Designing a nanobody against a HicB family antitoxin

The target is a bacterial HicB family antitoxin from a type II toxin-antitoxin system.

Target sequence: MKREFMVYIQWDAESKMFIGTVPALPAAHSYAPTIELLRENIKEAIELVLEDHGESYEDMPTFISLESISIAG

Starting nanobody, numbered sequentially along the chain: EVQLVESGGGLVQPGGSLRLSCAASGGTSGSVSWGWFRQAPGKEREFVAAILTRSGYTAYADSVKGRFTISADNSKNTAYLQMNSLKPEDTAVYYCAKQSVPRPLDWGQGTLVTVSS

The predicted pose of the binder on its target:
Amino acid sequence: MKREFMVYIQWDAESKMFIGTVPALPAAHSYAPTIELLRENIKEAIELVLEDHGESYEDMPTFISLESISIAG
Amino acid sequence: EVQLVESGGGLVQPGGSLRLSCAASGGTSGSVSWGWFRQAPGKEREFVAAILTRSGYTAYADSVKGRFTISADNSKNTAYLQMNSLKPEDTAVYYCAKQSVPRPLDWGQGTLVTVSS
Repeated sequence: MKREFMVYIQWDAESKMFIGTVPALPAAHSYAPTIELLRENIKEAIELVLEDHGESYEDMPTFISLESISIAG
Repeated sequence: EVQLVESGGGLVQPGGSLRLSCAASGGTSGSVSWGWFRQAPGKEREFVAAILTRSGYTAYADSVKGRFTISADNSKNTAYLQMNSLKPEDTAVYYCAKQSVPRPLDWGQGTLVTVSS
């Protein structure tokens, strides 16, 4: 059965790289110069983390939302 | 700790070939991908090529497609960049990079490639 993981993708202007992180699997992350390569990298990173610690992630928190919260500048 | 050491740089004439190597020592687990980047004097570092260690998926910058080939020997924890049909605009310091989890991206020290007649 396939499992889906949410990936948070950011652009880092200093390195000129996209950064992908996986909230449910904090050890899984990747850097890549294109989003296409980032997706390939992060897929393998997720698979590697699950192979090492798969049973440890059985009770992962359920994703609800990603929200923007403003604070006074 | 992962250490990356590039080798194979040098001076070559236009149209020539070089093969770069990047050997990793220390950590071998969690390997995701290898990458090559380059930086010419006064320019930003740019992506050259990448290869995923498990699937073998490759990606190249448009400027090097058809001339450069990335490969890896996972048993030797080493990546390679075969550079053919070299042009003066390929002159740069070439850096290898290694993606491993849970580590930050690791970088080598660079090897100089000069393409000049």

All structures and outcomes here are computed rather than measured, so read every effect on binding as a prediction.

What does P104V do in the binder's CDR3 loop?

Prediction: It ranks worse than the starting design, which remains the reference. P104 only grazes target H29 and Y31, yet the valine candidate cannot be placed reliably on the target. Proline's ring may matter more for shaping the loop than for contact.

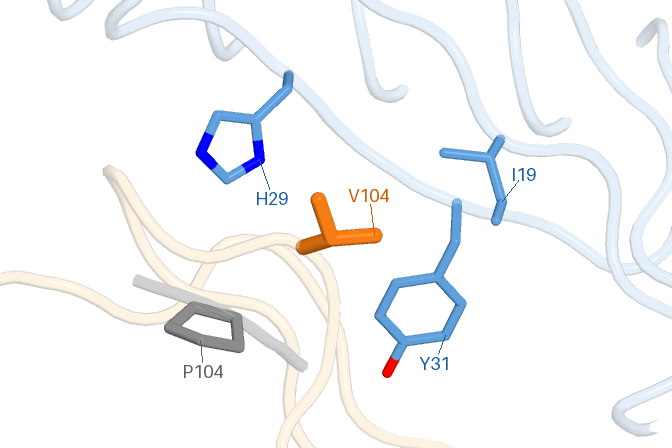
P104V near target I19, H29 and Y31, with the old side chain gray, the new one orange and target residues blue. Throughout, dashed lines are the polar contacts of just the one model drawn; the text counts only contacts that most of the models share.

How does R54Y, which trades a positive charge for an aromatic ring in CDR2, fare?

Prediction: The candidate comes out behind. Binder R54 forms a salt bridge with target E51, lies against E44 and L48, and hydrogen bonds to E44 through its backbone. Tyrosine yields no dependable model of the complex, but losing a positive charge beside this acidic helix is a likely cost.

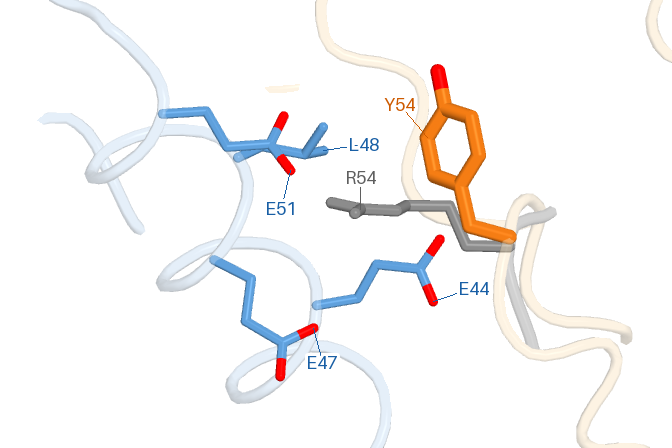
R54Y beside target E44, E47, L48 and E51.

What happens with P102I in CDR3?

Prediction: This mutation is predicted to weaken binding. Binder P102 rests against target A27, while the isoleucine candidate's position is uncertain. A bulky, branched side chain may fit poorly so near the target's loop.

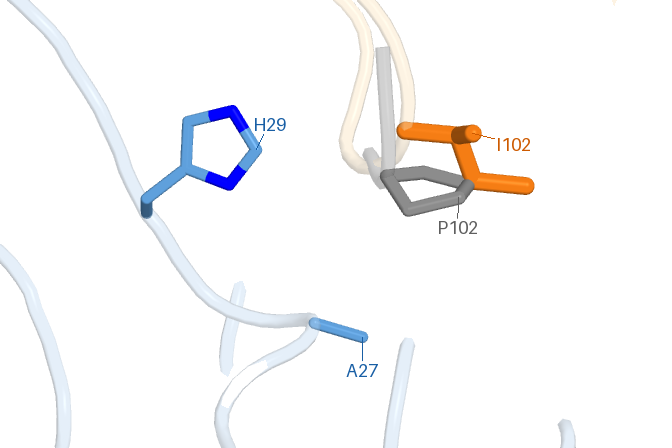
P102I with target A27 and H29.

What is the effect of shortening a CDR3 side chain with L105A?

Prediction: The candidate ranks worse. Binder L105 makes nonpolar contact with target Y31. Alanine is probably too short to do the same, although there is no reliable structure to confirm it.

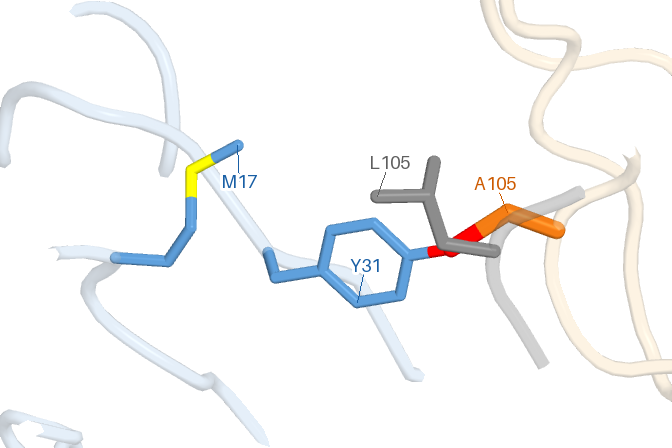
L105A near target M17 and Y31.

How does S55K/L105F, with a lysine in CDR2 and a ring in CDR3, compare?

Prediction: The pair comes out behind. In the reference, binder S55 hydrogen bonds to target E44 through its side chain and backbone, and L105 meets target Y31. The new contacts cannot be modelled with confidence, and either larger side chain could be responsible.

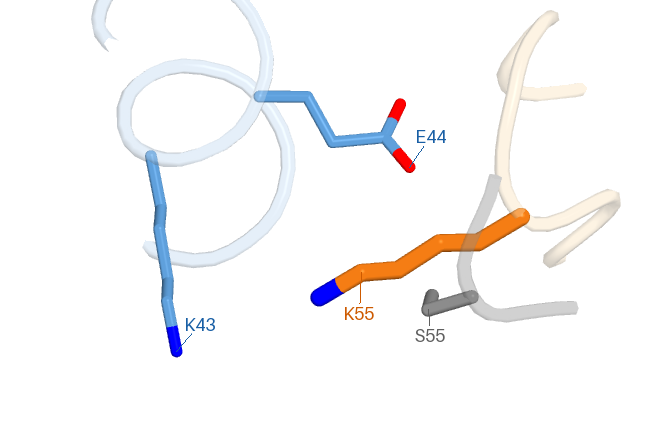
S55K beside target K43 and E44.

What follows from changing CDR1 and CDR2 together with G30R/L52I?

Prediction: This candidate ranks far better and becomes the reference. Binder G30 hardly reaches target L48, whereas R30 lies against L48 and D52 and forms salt bridges with E51 and D52. Binder I52 keeps leucine's contacts with target E40 and E44 and adds N41.

Around target E44, binder V32 gains a contact and R54 a salt bridge, while S55 loses its hydrogen bonds. Arginine's long, positively charged side chain plausibly suits a leucine flanked by acids, but neither mutation is tested alone, so the credit belongs to the pair.

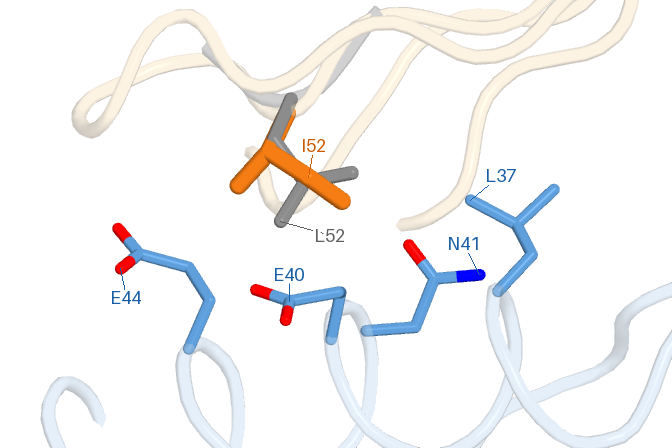
L52I among target L37, E40, N41 and E44.

With G30R/L52I carried forward, what does T53I do in CDR2?

Prediction: It ranks about the same and is not kept. Neither threonine nor isoleucine makes lasting contact with the target, which probably explains the indifference.

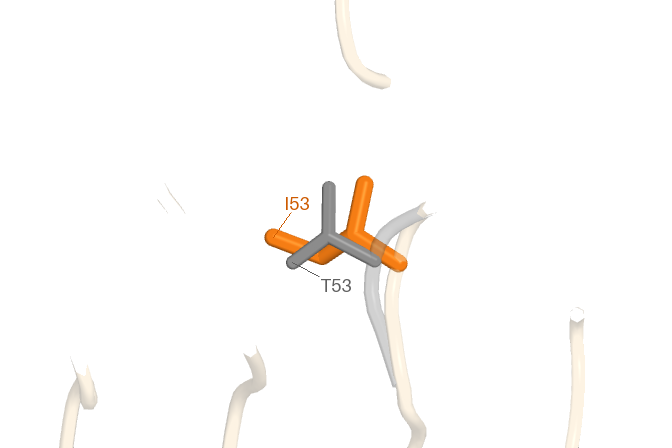
T53I, with no target residue near enough to draw.

How does the longer side chain of V32L fare in CDR1?

Prediction: It is predicted to weaken binding. Binder V32 sits against target N41, E44 and A45, and leucine exchanges N41 for L48. Meanwhile, binder V101 loses its own contact with target L48, and binder R54 loses a salt bridge to target E47. Leucine may be gaining reach at its neighbours' expense.

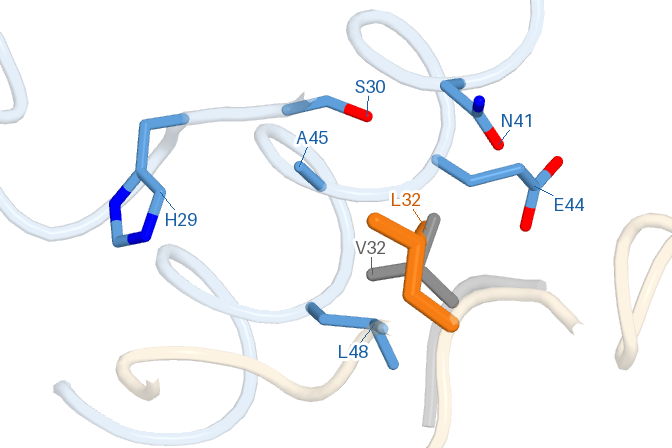
V32L with target residues including N41, E44, A45 and L48.

What if S33D places a negative charge in CDR1?

Prediction: The candidate comes out far behind. Binder S33 hydrogen bonds to target N41, and with aspartate no convincing bound arrangement emerges. Aspartate cannot donate a hydrogen bond as serine's hydroxyl can, and the acidic helix may also repel it.

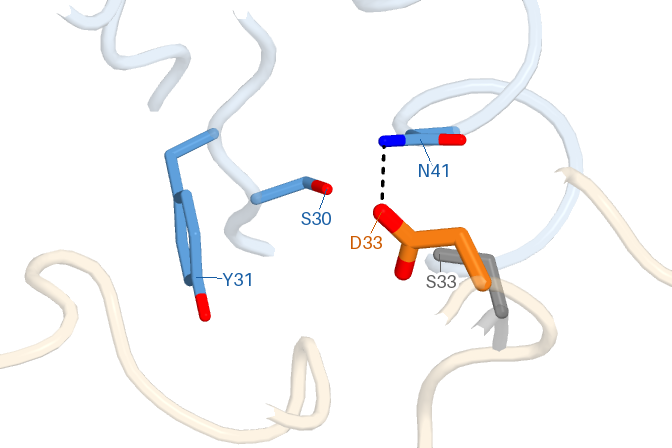
S33D near target S30, Y31 and N41.

Where does R54F/L105M rank?

Prediction: It ranks far worse. In this reference, binder R54 touches target L48 and forms salt bridges with E44, E47 and E51, while binder L105 meets target Y31. The candidate has no trustworthy placement. Phenylalanine cannot form salt bridges, which echoes R54Y, but methionine may share the blame.

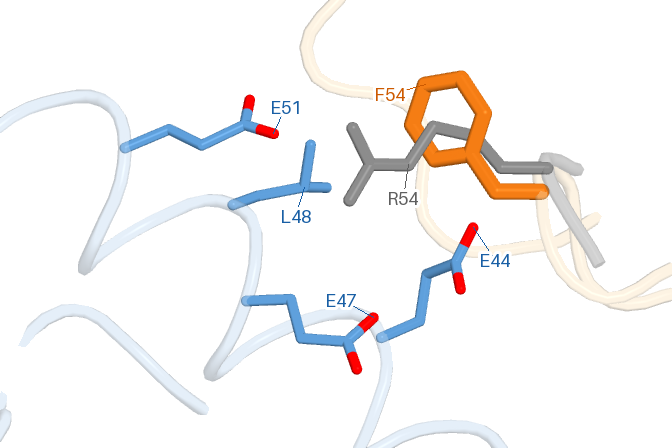
R54F beside target E44, E47, L48 and E51.

What does a shorter polar side chain, Q99S, do in CDR3?

Prediction: The candidate comes out roughly level, and Q99 stays. Glutamine lies against target S30 and Y31 and hydrogen bonds to the Y31 backbone, whereas serine hydrogen bonds to S30. Binder P104 settles against target H29 and Y31, but binder P102 leaves target A27 and binder R103 loses its backbone hydrogen bond to H29. The gains and losses appear to cancel.

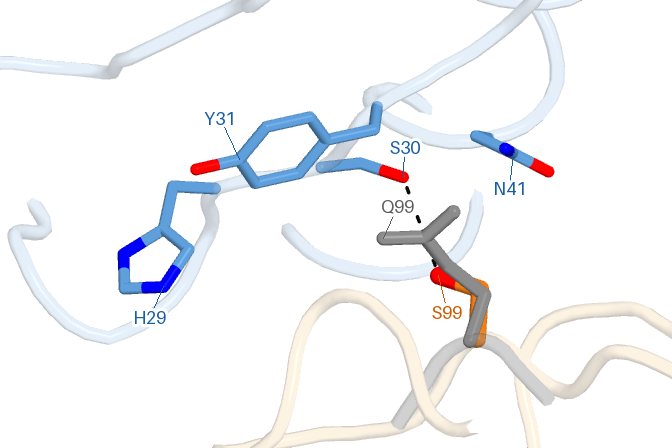
Q99S with target H29, S30, Y31 and N41.

What comes of removing a CDR3 proline ring with P102G?

Prediction: The mutation is predicted to strengthen binding and joins the reference. Where proline simply rests on target A27, glycine makes a backbone-to-backbone hydrogen bond with it. Binder V101 trades target A45 for A27, and binder R54 exchanges its salt bridges to target E44 and E47 for a backbone hydrogen bond to E44.

Glycine has the backbone NH that proline lacks. So does isoleucine, which ranks worse than proline here, so small size or flexibility probably matters too.

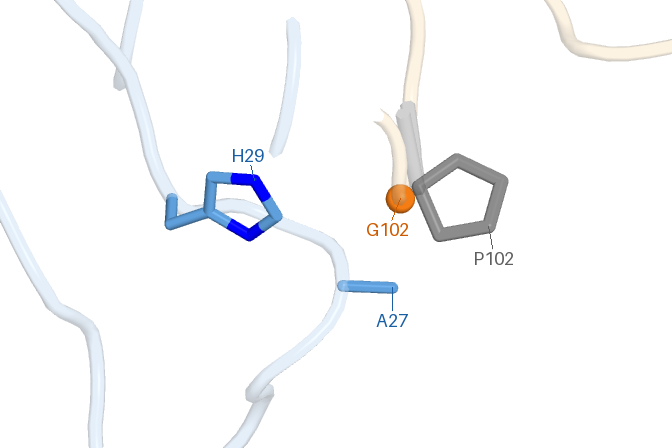
P102G with target A27 and H29.

How does the interface respond to A50I in CDR2?

Prediction: This candidate ranks far worse. Binder A50 already touches target L37 with just a methyl group. Isoleucine leaves the complex poorly defined, which suggests that there is little room for more, even beside a hydrophobic partner.

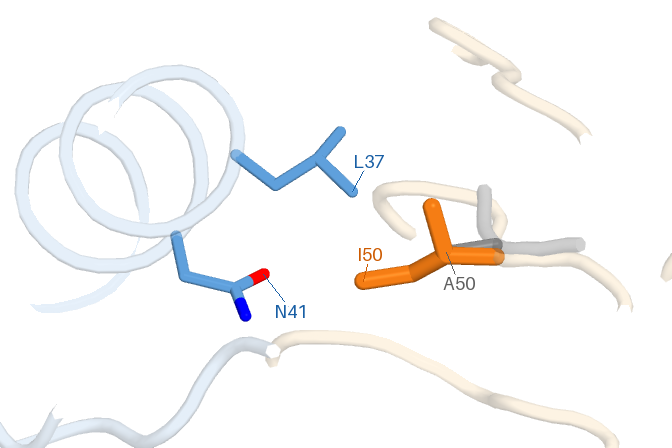
A50I near target L37 and N41.

What about a polar ring in CDR1, through V32H?

Prediction: It comes out behind. Histidine retains valine's contacts with target E44 and A45 and turns the N41 contact into a hydrogen bond. Binder Q99 also gains a hydrogen bond to N41, the binder's T53 backbone bonds to target E44, and binder A59 reaches target L37. These gains do not explain the result, though the cost of burying a larger, polar group might.

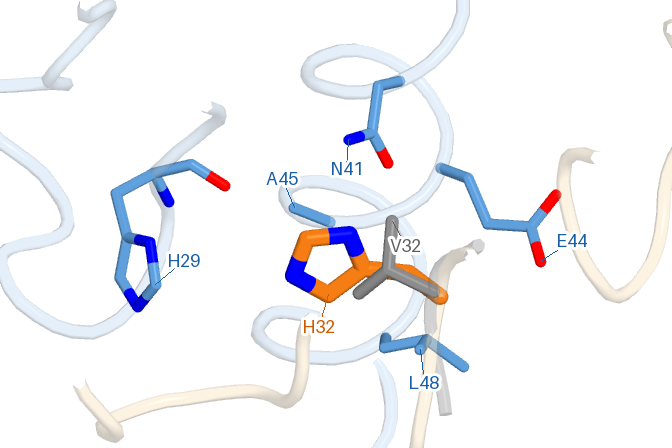
V32H among target H29, N41, E44, A45 and L48.

What happens when R103G removes a long, charged side chain from CDR3?

Prediction: The candidate comes out ahead and becomes the reference. Arginine and glycine both hydrogen bond to target H29 through the backbone, so that contact needs no side chain. Binder I52 now reaches target L37, and binder Q99 gives up contact with target S30 while gaining a hydrogen bond to N41. A more flexible loop may let these residues settle better.

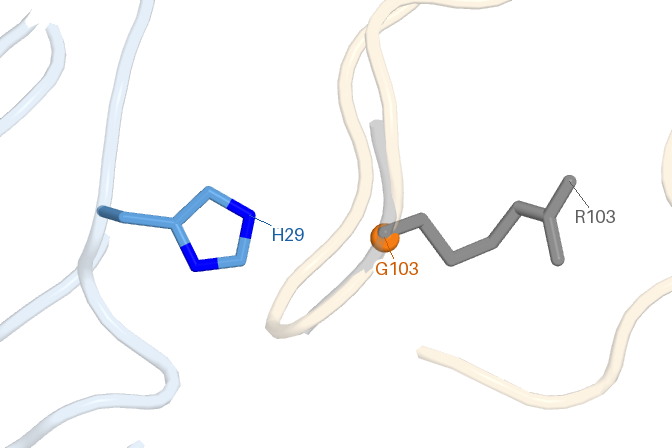
R103G beside target H29.

How does serine, G103S, compare at that position?

Prediction: It ranks worse, so glycine stays. The backbone hydrogen bond to target H29 survives, but binder I52 leaves target L37. The hydrogen bonds from binder Q99 to target N41 and from the binder's S55 backbone to target E44 also disappear. Even a small side chain may hinder the backbone shape that glycine allows.

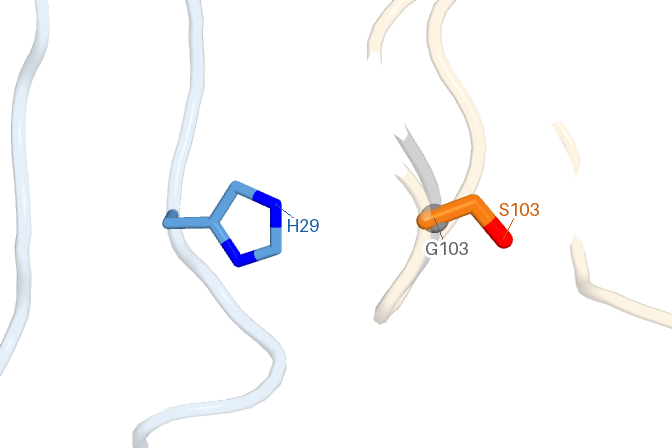
G103S beside target H29.

What does the extra methyl group of S31T do in CDR1?

Prediction: The ranking is essentially unchanged, and the mutation is not kept. Serine and threonine alike only brush target L48, so the methyl group seems to have little to act on.

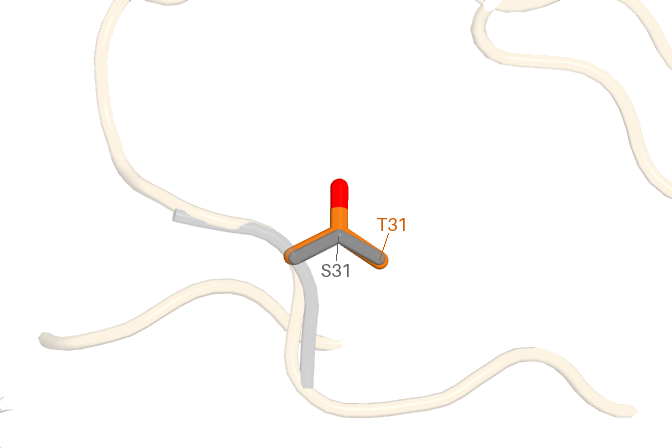
S31T, with no target residue close enough to show.

The best design overall is G30R/L52I/P102G/R103G. It ranks far better than the start, and its interface is predicted with moderate confidence.

Final sequence: EVQLVESGGGLVQPGGSLRLSCAASGGTSRSVSWGWFRQAPGKEREFVAAIITRSGYTAYADSVKGRFTISADNSKNTAYLQMNSLKPEDTAVYYCAKQSVGGPLDWGQGTLVTVSS

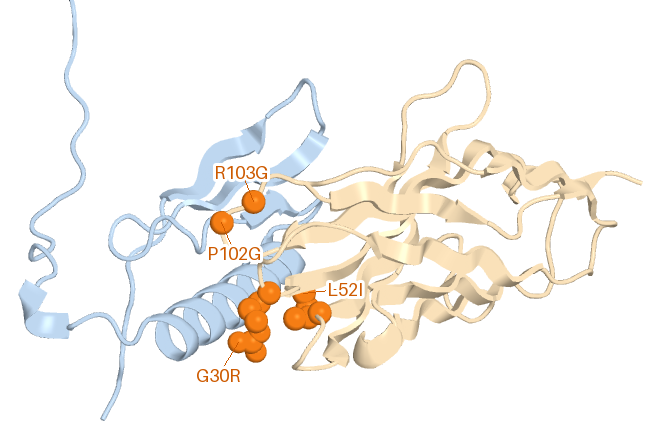
The final complex, with the target pale blue, the binder pale orange and side chains that differ from the start as orange spheres.

Along the target's acidic helix, the predictions favor arginine at binder positions 30 and 54. Both lie against target L48 and pair with E51, and R30 also pairs with D52. Further along that helix, they favor a close fit from binder V32, A50 and I52, with the small, neutral S33 hydrogen bonding to target N41. The support for R30 and I52 applies to them as a pair.

In CDR3, the predictions favor glycine at 102 and 103, whose backbones bond to target A27 and H29, followed by proline at 104 and leucine at 105, the latter against target Y31. Binder position 99 accepts polar glutamine or serine, and positions 31 and 53 tolerate the mutations tried. Several untested binder residues complete the modelled interface: Y57 meets target L37 and E40, V101 meets A27 and L48, F37 meets M17, and F47 meets P33 and L37. The binder's own E44 pairs with target K16, and its R45 bonds to the backbone of target S15.

The predictions disfavor an aromatic ring in place of binder R54, a negative charge at 33, extra bulk at 32, 50, 102 or 103, valine at 104 and alanine at 105. Overall, they favor positive charge facing the target's acids, compact side chains where the surfaces meet closely, and a CDR3 free to bond through its backbone.